Changing an antibody Fv at its interface with an HMA domain

The starting design is an antibody Fv modelled with its loops resting against the helices and neighboring loops of an HMA domain-containing protein from Archaeoglobales. Every structure here is computed, and every binding outcome is inferred from those structures rather than measured.

Target sequence: MKVRLELSGLSCGGCIGVVKATLENAGAKVEKITLKEVEIEIEGDVEKYLKAIKEVGYDAKLKGKS

Starting design: VH: QVQLQQSGAEVKKPGESLKISCEASGYTFTNYAIGWVRQMPGKGLEWMGIIFPKLGFARYSPPFQGQVTITADRSITTAYLEWSSLKASDTAMYYCARLDHSKPDFWFDPWGQGTLVTVSS VL: DIQMTQSPDSLAVSLGERATINCESSQTLLDVDGKKNLLAWYQQKPGQPPKLLISWGTTRASGVPDRFSGSGSGTSFTLTISSLQAEDVAVYYCQQLHSLDITFGQGTRLEIK

Folding the sequences together gives this model.
């Protein structure tokens, strides 16, 4: 299942790298990521991924599914 | 004052295990990542990997994946670099360094003093 | 994987003279905002750990003297020491952080002529 998350608190490409690594560690496949949005392929509940992003110091919310 | 204090120099033989430490002070440990850098004698800096203490996961540079283990203990604000079986080619200086992944100054500052590891028969 | 190539490998400069160290990346380091570059410079004096000098290609870290400056954009960057001091004898490294696949340049050794 592909989901899009809105990101906030990212200021640079390094922050993008941290969010990507965090999502991959939680089991997501990261398709596309910018300072403001990430598209991931996941199985199961999106809340796991939102929580992981918050724990490394950023914020995220579900924007859409496809 | 933000400080990273590394454990002392080690002299080991091939095949032995080793765990070196990087103790952090002067800041909120879980708000920052700790990276490890190798410097072989007379050579440049090599990125090894990074740990995110709050989530407790590490990410490795490909040459080091499966060669070392990076861990952290939040209760004593310490990161670790560990070998299960040392090789002579592991002889190097090892630095830890702090990364502020929550701010725009996304660079390694400060660095620890280094731990010299010598592996010889 | 982004390759970082420094030039020269070493240089000798007289006290008080300008030293110039170059760093080239195999891909643009210009950040997604089109304004900042994901490039840092570090100084490693003999027997010491590395120390951050310049972040974002141009921003001096706290406590770094004004004689150190960074310039350039995209794939080509320069560290300049406007008036070399004896304490500036070191190896200088550029580093990219385009992703967490971090790479360092091979280093440039700076000596007093």
């Amino acid at each position: 299942m592909k989901v899009r998350l809105e990101l906030s608190g990212l200021s640079c490409g390094g922050c993008i790298g941290v969010v990507k690594a965090t999502l991959e560690n939680a089991g997501a496949k990261v398709e596309k990521i910018t300072l403001k949005e990430v598209e991931i392929e996941i199985e199961g509940d999106v809340e796991k991924y939102l929580k992981a992003i918050k724990e490394v110091g950023y914020d995220a919310k579900l924007k859409g599914k496809s | 004052q933000v400080q990273l204090q590394q454990s002392g120099a080690e002299v080991k033989k091939p095949g032995e295990s080793l765990k070196i430490s990087c103790e952090a002070s002067g800041y909120t440990f879980t708000n920052y990542a700790i990276g490890w850098v190798r410097q072989m004698p007379g050579k440049g800096l090599e990125w090894m990997g990074i740990i995110f203490p709050k989530l407790g996961f590490a990410r490795y540079s490909p040459p080091f994946q499966g060669q070392v283990t990076i861990t952290a203990d939040r209760s004593i604000t310490t990161a670790y670099l560990e070998w299960s079986s040392l090789k002579a080619s592991d002889t190097a200086m090892y630095y830890c360094a702090r990364l502020d992944h929550s701010k725009p100054d996304f660079w390694f500052d400060p660095w620890g003093q280094g731990t010299l590891v010598t592996v010889s028969s | 994987d982004i390759q970082m190539t420094q030039s020269p490998d070493s240089l000798a400069v007289s006290l008080g003279e300008r030293a110039t160290i170059n760093c080239e990346s195999s891909q643009t380091l210009l950040d997604v905002d089109g304004k900042k570059n994901l490039l840092a410079w570090y100084q490693q004096k003999p027997g010491q750990p590395p120390k951050l000098l310049i972040s974002w290609g141009t921003t001096r870290a706290s406590g770094v003297p004004d004689r150190f400056s960074g310039s350039g954009s995209g794939t080509s960057f320069t560290l300049t020491i406007s008036s070399l001091q004896a304490e500036d004898v070191a190896v200088y490294y550029c580093q990219q952080l385009h992703s967490l696949d971090i790479t360092f340049g091979q280093g440039t050794r700076l000596e007093i002529k």

Numbering is sequential along each chain. In heavy-chain CDR-H2, F52 meets target V18, K54 meets target E55, and L55 covers target E55 and V56. Heavy-chain F57 lies across target A21, T22 and N25, while heavy-chain R59 touches target A21 and forms a salt bridge with target E24. In CDR-H3, H101 hydrogen bonds to target V56 and Y58, and F106 rests on target C12, G14 and V18. Light-chain D31 and W56 flank target C12, light-chain V32 reaches target L35, and light-chain L100 covers target G17 and V18.

The first mutant combines heavy-chain N31S and L55K, and predicted binding is much weaker. Heavy-chain N31 has no consistent target contact, whereas L55 lies against target E55 and V56. Losing the leucine's nonpolar contact may be the cost, but the mutant cannot be placed reliably and neither change is tested alone.

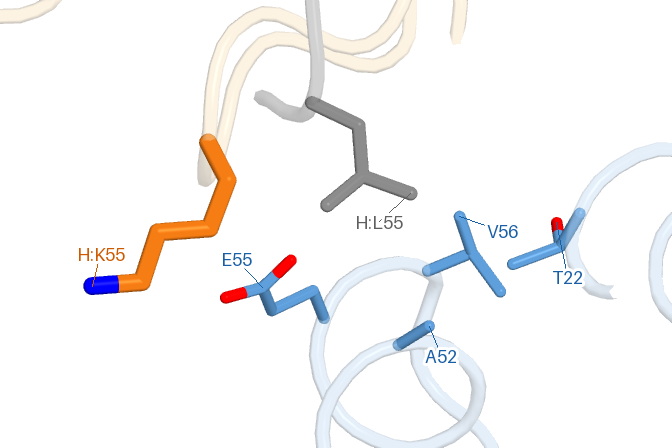
Heavy-chain L55K is shown near target T22, A52, E55 and V56, with the old side chain gray, the new one orange and target residues blue. Dashes in these pictures mark polar contacts in a single prediction; the text goes by what most predictions agree on, which may be fewer bonds.

Heavy-chain F57S with light-chain W56I and H98G is predicted to destabilize the complex greatly. Two aromatic contacts go at once: the phenylalanine on the target helix and the tryptophan on target C12. Light-chain H98 has no lasting contact to lose. Smaller side chains plausibly leave these surfaces uncovered, although no dependable pose emerges to confirm it.

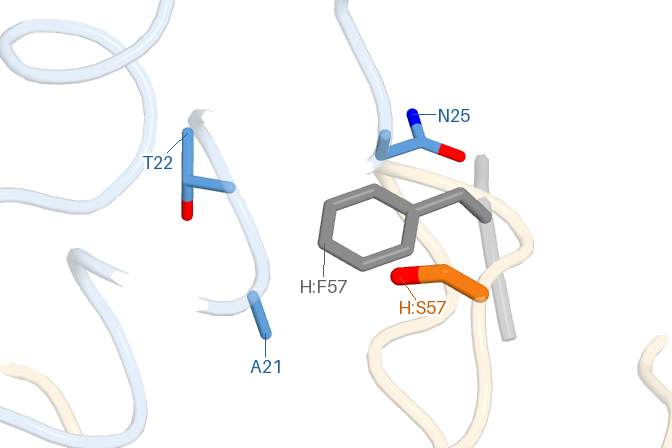
Heavy-chain F57S is shown beside target A21, T22 and N25.

With heavy-chain F106Y alone, predicted affinity falls. Tyrosine keeps the contacts with target C12 and G14 and adds a hydrogen bond to the G14 backbone, but it no longer rests on target V18. The new bond apparently does not repay the lost nonpolar contact and the cost of drawing a hydroxyl out of water.

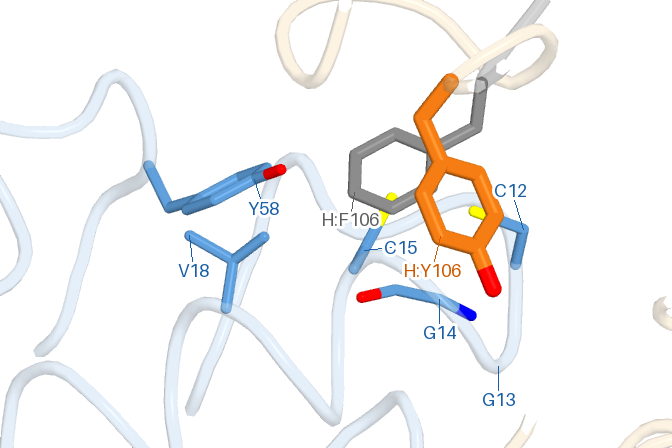
Heavy-chain F106Y is shown among target C12, G14, C15, V18 and Y58.

A mutant pairing heavy-chain S102G with light-chain L97F ranks worse. The original serine only grazes target Y58, and the leucine only grazes target G14. Glycine could loosen CDR-H3, or phenylalanine could crowd CDR-L3, but the mutant's placement is too uncertain to say.

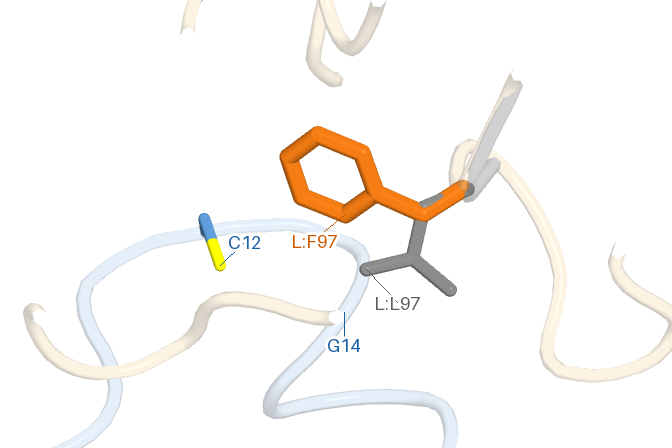
Light-chain L97F is laid onto the earlier design's pose, near target C12 and G14.

Light-chain D31E and L97A together reduce predicted binding. The aspartate in CDR-L1 touches target C12 and hydrogen bonds to the backbone of target G13, whereas the longer glutamate merely brushes target S11. Alanine, like leucine, hardly reaches target G14. Light-chain L38 gains contact with target C12, which seemingly does not make up for the aspartate's interactions.

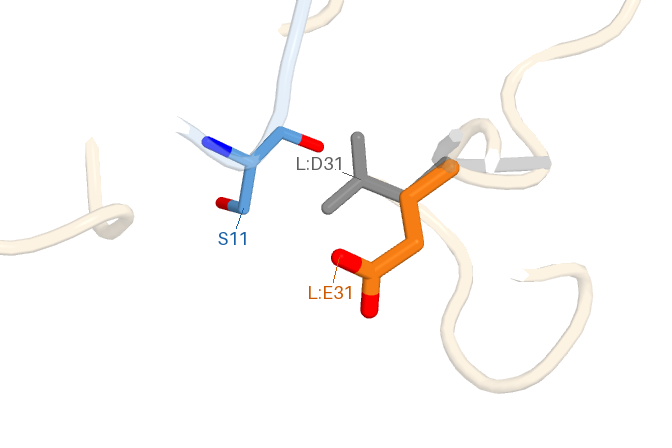
Light-chain D31E is shown near target S11, with the old binder laid onto the new pose.

Predicted binding is weaker for heavy-chain F57T combined with light-chain D31L and L38E. Light-chain E38 takes over the target C12 contact and G13 hydrogen bond, while light-chain L31 turns to target S11. Threonine keeps only target N25 of the phenylalanine's partners, and nearby CDR-H2 contacts shift. Reduced coverage of the helix is a reasonable suspect, though the changes are not separated.

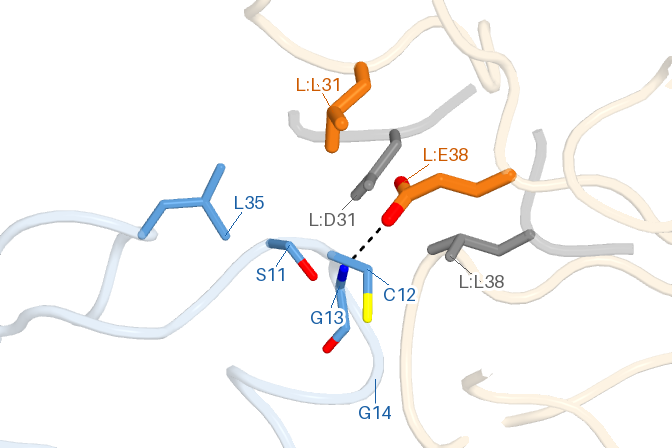
Light-chain D31L and L38E are shown with target S11, C12, G13, G14 and L35.

Heavy-chain P104G with light-chain H98N improves predicted binding, and this mutant replaces the starting design as the running best. Proline skims target S11, while glycine lightly meets target S11, C12 and C15. Neither residue at light-chain 98 holds a consistent contact here, and heavy-chain H101 loses its contact with target V18. The contacts do not explain the gain; glycine may let CDR-H3 settle more comfortably.

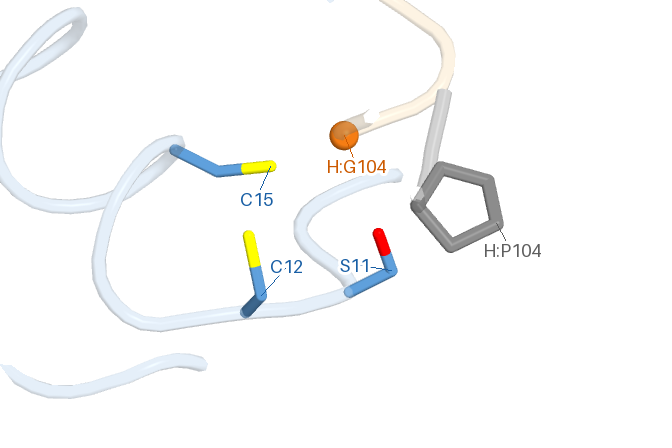
Heavy-chain P104G is shown beside target S11, C12 and C15.

The single change heavy-chain F57N makes predicted affinity fall sharply. A broad ring spanning target A21, T22 and N25 becomes a small polar amide, and no reliable binding pose remains. Together with the serine and threonine mutants, this suggests that the helix face needs a large nonpolar partner.

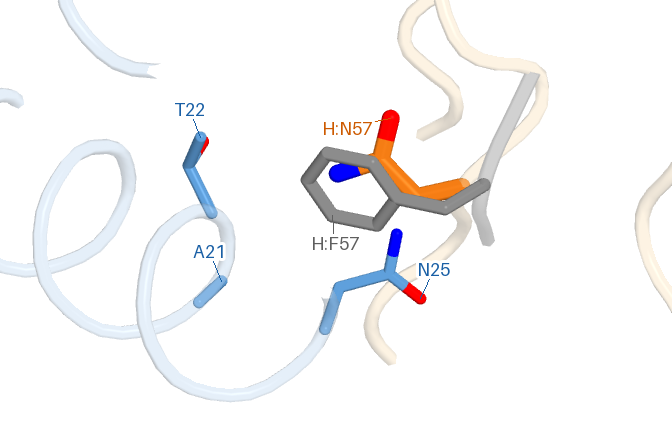
Heavy-chain F57N is shown against target A21, T22 and N25.

Light-chain L97H is predicted to stabilize the complex and joins the running best. The residue itself only trades a faint contact with target G14 for one with target C12. Elsewhere, heavy-chain F52 gains target V56 and heavy-chain H101 regains target V18. The benefit therefore looks indirect, perhaps arising from how the two chains sit on the target.

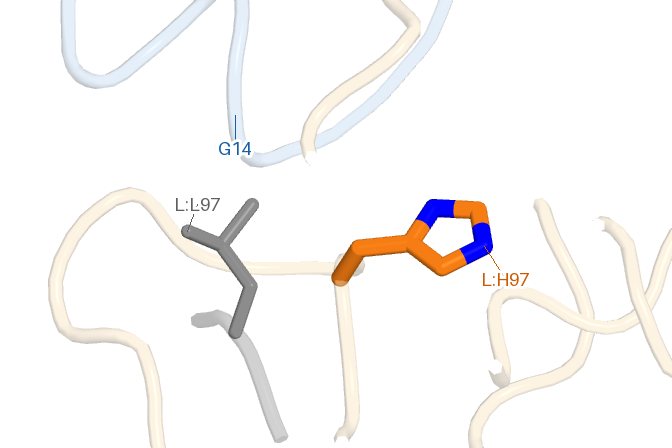
Light-chain L97H is shown near target G14.

The light-chain L100G mutant ranks far worse. Leucine covers target G17 and V18, but glycine only skims target G13, G14 and G17. Light-chain H97 gains a backbone hydrogen bond with target G14, among other new contacts. However, heavy-chain F52 leaves target V56, and light-chain N98 loses a hydrogen bond it now makes to target G13 in the running best. A target glycine offers no side chain, so the binder probably has to supply the bulk here.

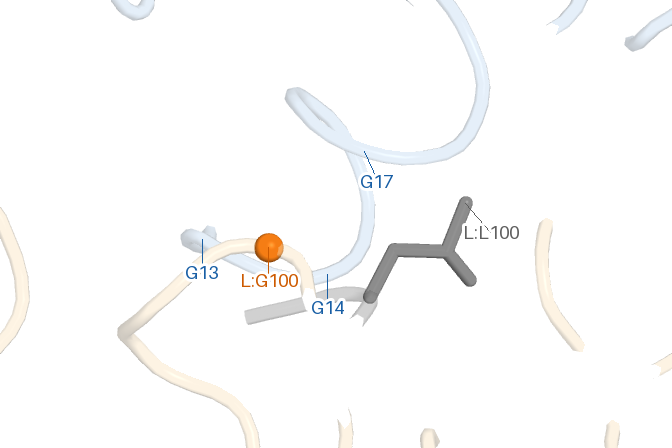
Light-chain L100G is shown with target G13, G14 and G17, with the old binder laid onto the new pose.

When heavy-chain F57I accompanies light-chain V32T, predicted binding is greatly reduced. Threonine still touches target L35. Isoleucine keeps target T22 and N25 but misses A21, and heavy-chain F52 and H101 both stop pressing against target V56. Nonpolar character alone may be insufficient at heavy-chain 57, although the added polarity at light-chain 32 could also contribute.

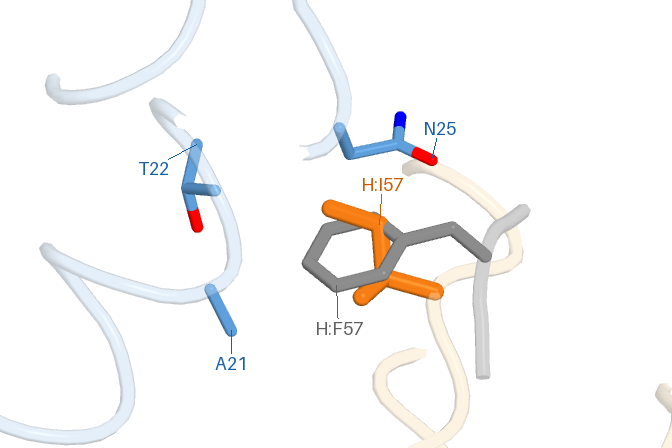
Heavy-chain F57I is shown beside target A21, T22 and N25.

With heavy-chain L55R and S102R plus light-chain L38E, predicted affinity rises, and all three changes enter the running best. Heavy-chain R55 keeps target E55 and V56, reaches target A52 and forms a salt bridge with target E55. Heavy-chain R102 touches target G57, as serine does by this stage, and light-chain E38 eases away from target C12. Heavy-chain H101 shifts its packing from target V18 and V56 to Y58, and the light-chain N98 hydrogen bond disappears.

The arginine at heavy-chain 55 is an appealing explanation, since its long stem can lie against the helix while its tip pairs with an acid. It is not tested alone, though, and the earlier lysine mutant cautions against crediting positive charge by itself.

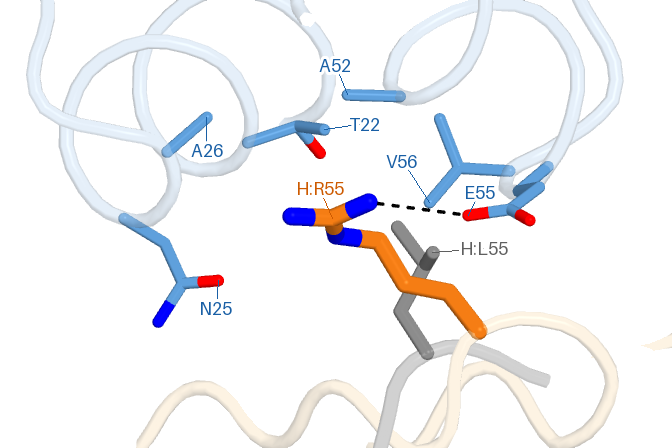
Heavy-chain L55R is shown among target T22, N25, A26, A52, E55 and V56.

Heavy-chain K54H gives much weaker predicted binding. Both residues contact target E55, so the contacts do not account for the drop. One possibility is that a long, positive lysine suits this acidic neighbor better than a shorter, mostly neutral histidine.

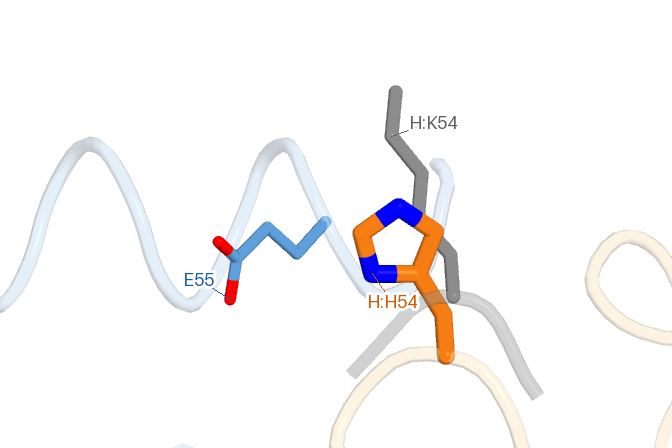
Heavy-chain K54H is shown next to target E55.

Combining heavy-chain R102K and F106Y with light-chain E38K is predicted to destabilize the complex severely. In the running best, these positions respectively touch target G57, cover target C12, G14, C15 and V18, and graze target C12. The mutant has no trustworthy pose for comparison. Tyrosine is already unfavorable alone in the starting design, but either lysine may add to the loss.

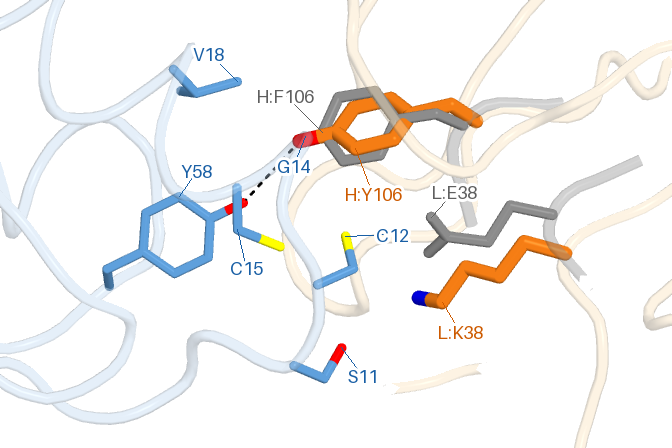
Heavy-chain F106Y and light-chain E38K are shown with target S11, C12, G14, C15, V18 and Y58.

Heavy-chain R55L and G104P restore two starting residues, and the mutant ranks worse. Leucine gives up target A52 and the salt bridge with target E55. Proline sits more closely against target C12 and C15 than glycine does, yet neighboring heavy-chain K103 loses its backbone hydrogen bond to target S11. The result supports keeping the arginine and glycine as a pair without showing which matters more.

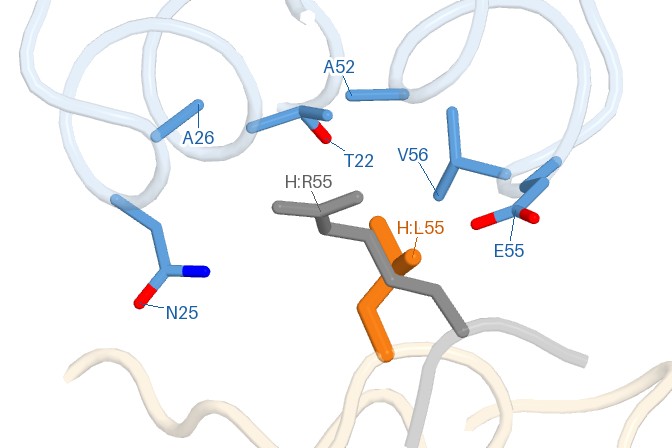
Heavy-chain R55L is shown among target T22, N25, A26, A52, E55 and V56.

For heavy-chain G104L, predicted affinity falls steeply. Glycine lies just within reach of target S11, C12 and C15, and with leucine the Fv cannot be positioned with confidence. This turn may lack room for a large side chain, or it may need a backbone shape that leucine adopts poorly.

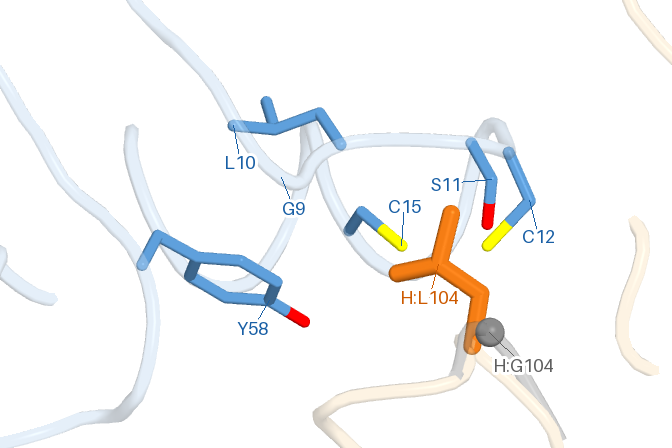
Heavy-chain G104L is laid onto the earlier design's pose, near target S11, C12, C15 and Y58.

The best design overall carries heavy-chain L55R, S102R and P104G with light-chain L38E, L97H and H98N. Its predicted binding is far stronger than that of the starting design, and its interface is modelled with confidence.

Final design: VH: QVQLQQSGAEVKKPGESLKISCEASGYTFTNYAIGWVRQMPGKGLEWMGIIFPKRGFARYSPPFQGQVTITADRSITTAYLEWSSLKASDTAMYYCARLDHRKGDFWFDPWGQGTLVTVSS VL: DIQMTQSPDSLAVSLGERATINCESSQTLLDVDGKKNELAWYQQKPGQPPKLLISWGTTRASGVPDRFSGSGSGTSFTLTISSLQAEDVAVYYCQQHNSLDITFGQGTRLEIK

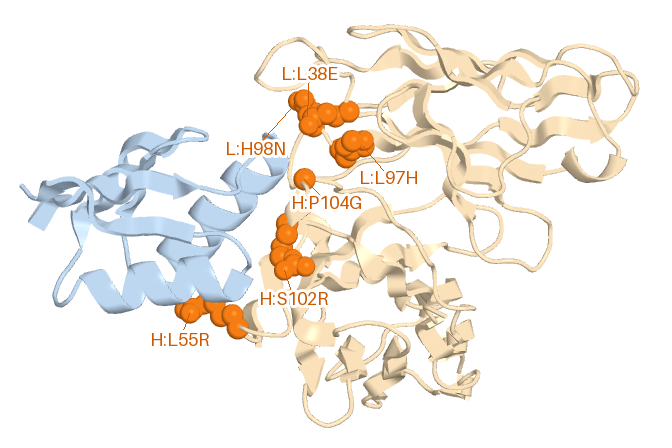
The whole final complex is shown with the target pale blue, the binder pale orange and the side chains that differ from the start as orange spheres.

The predictions favor a binder that covers the target surface from C12 to N25 with large nonpolar side chains: phenylalanine at heavy-chain 57 and 106 and leucine at light-chain 100, alongside heavy-chain F52 and light-chain V32. Near target E55 they favor long, positive side chains, specifically heavy-chain K54 and R55. In CDR-H3 they favor glycine at 104, in a loop where heavy-chain H101 hydrogen bonds to target V56 and Y58 and heavy-chain K103 to target S11. Histidine is preferred at light-chain 97 despite little direct contact. They argue against smaller residues at heavy-chain 57 or light-chain 100, a hydroxyl on the ring at heavy-chain 106, histidine at heavy-chain 54 and bulk at heavy-chain 104.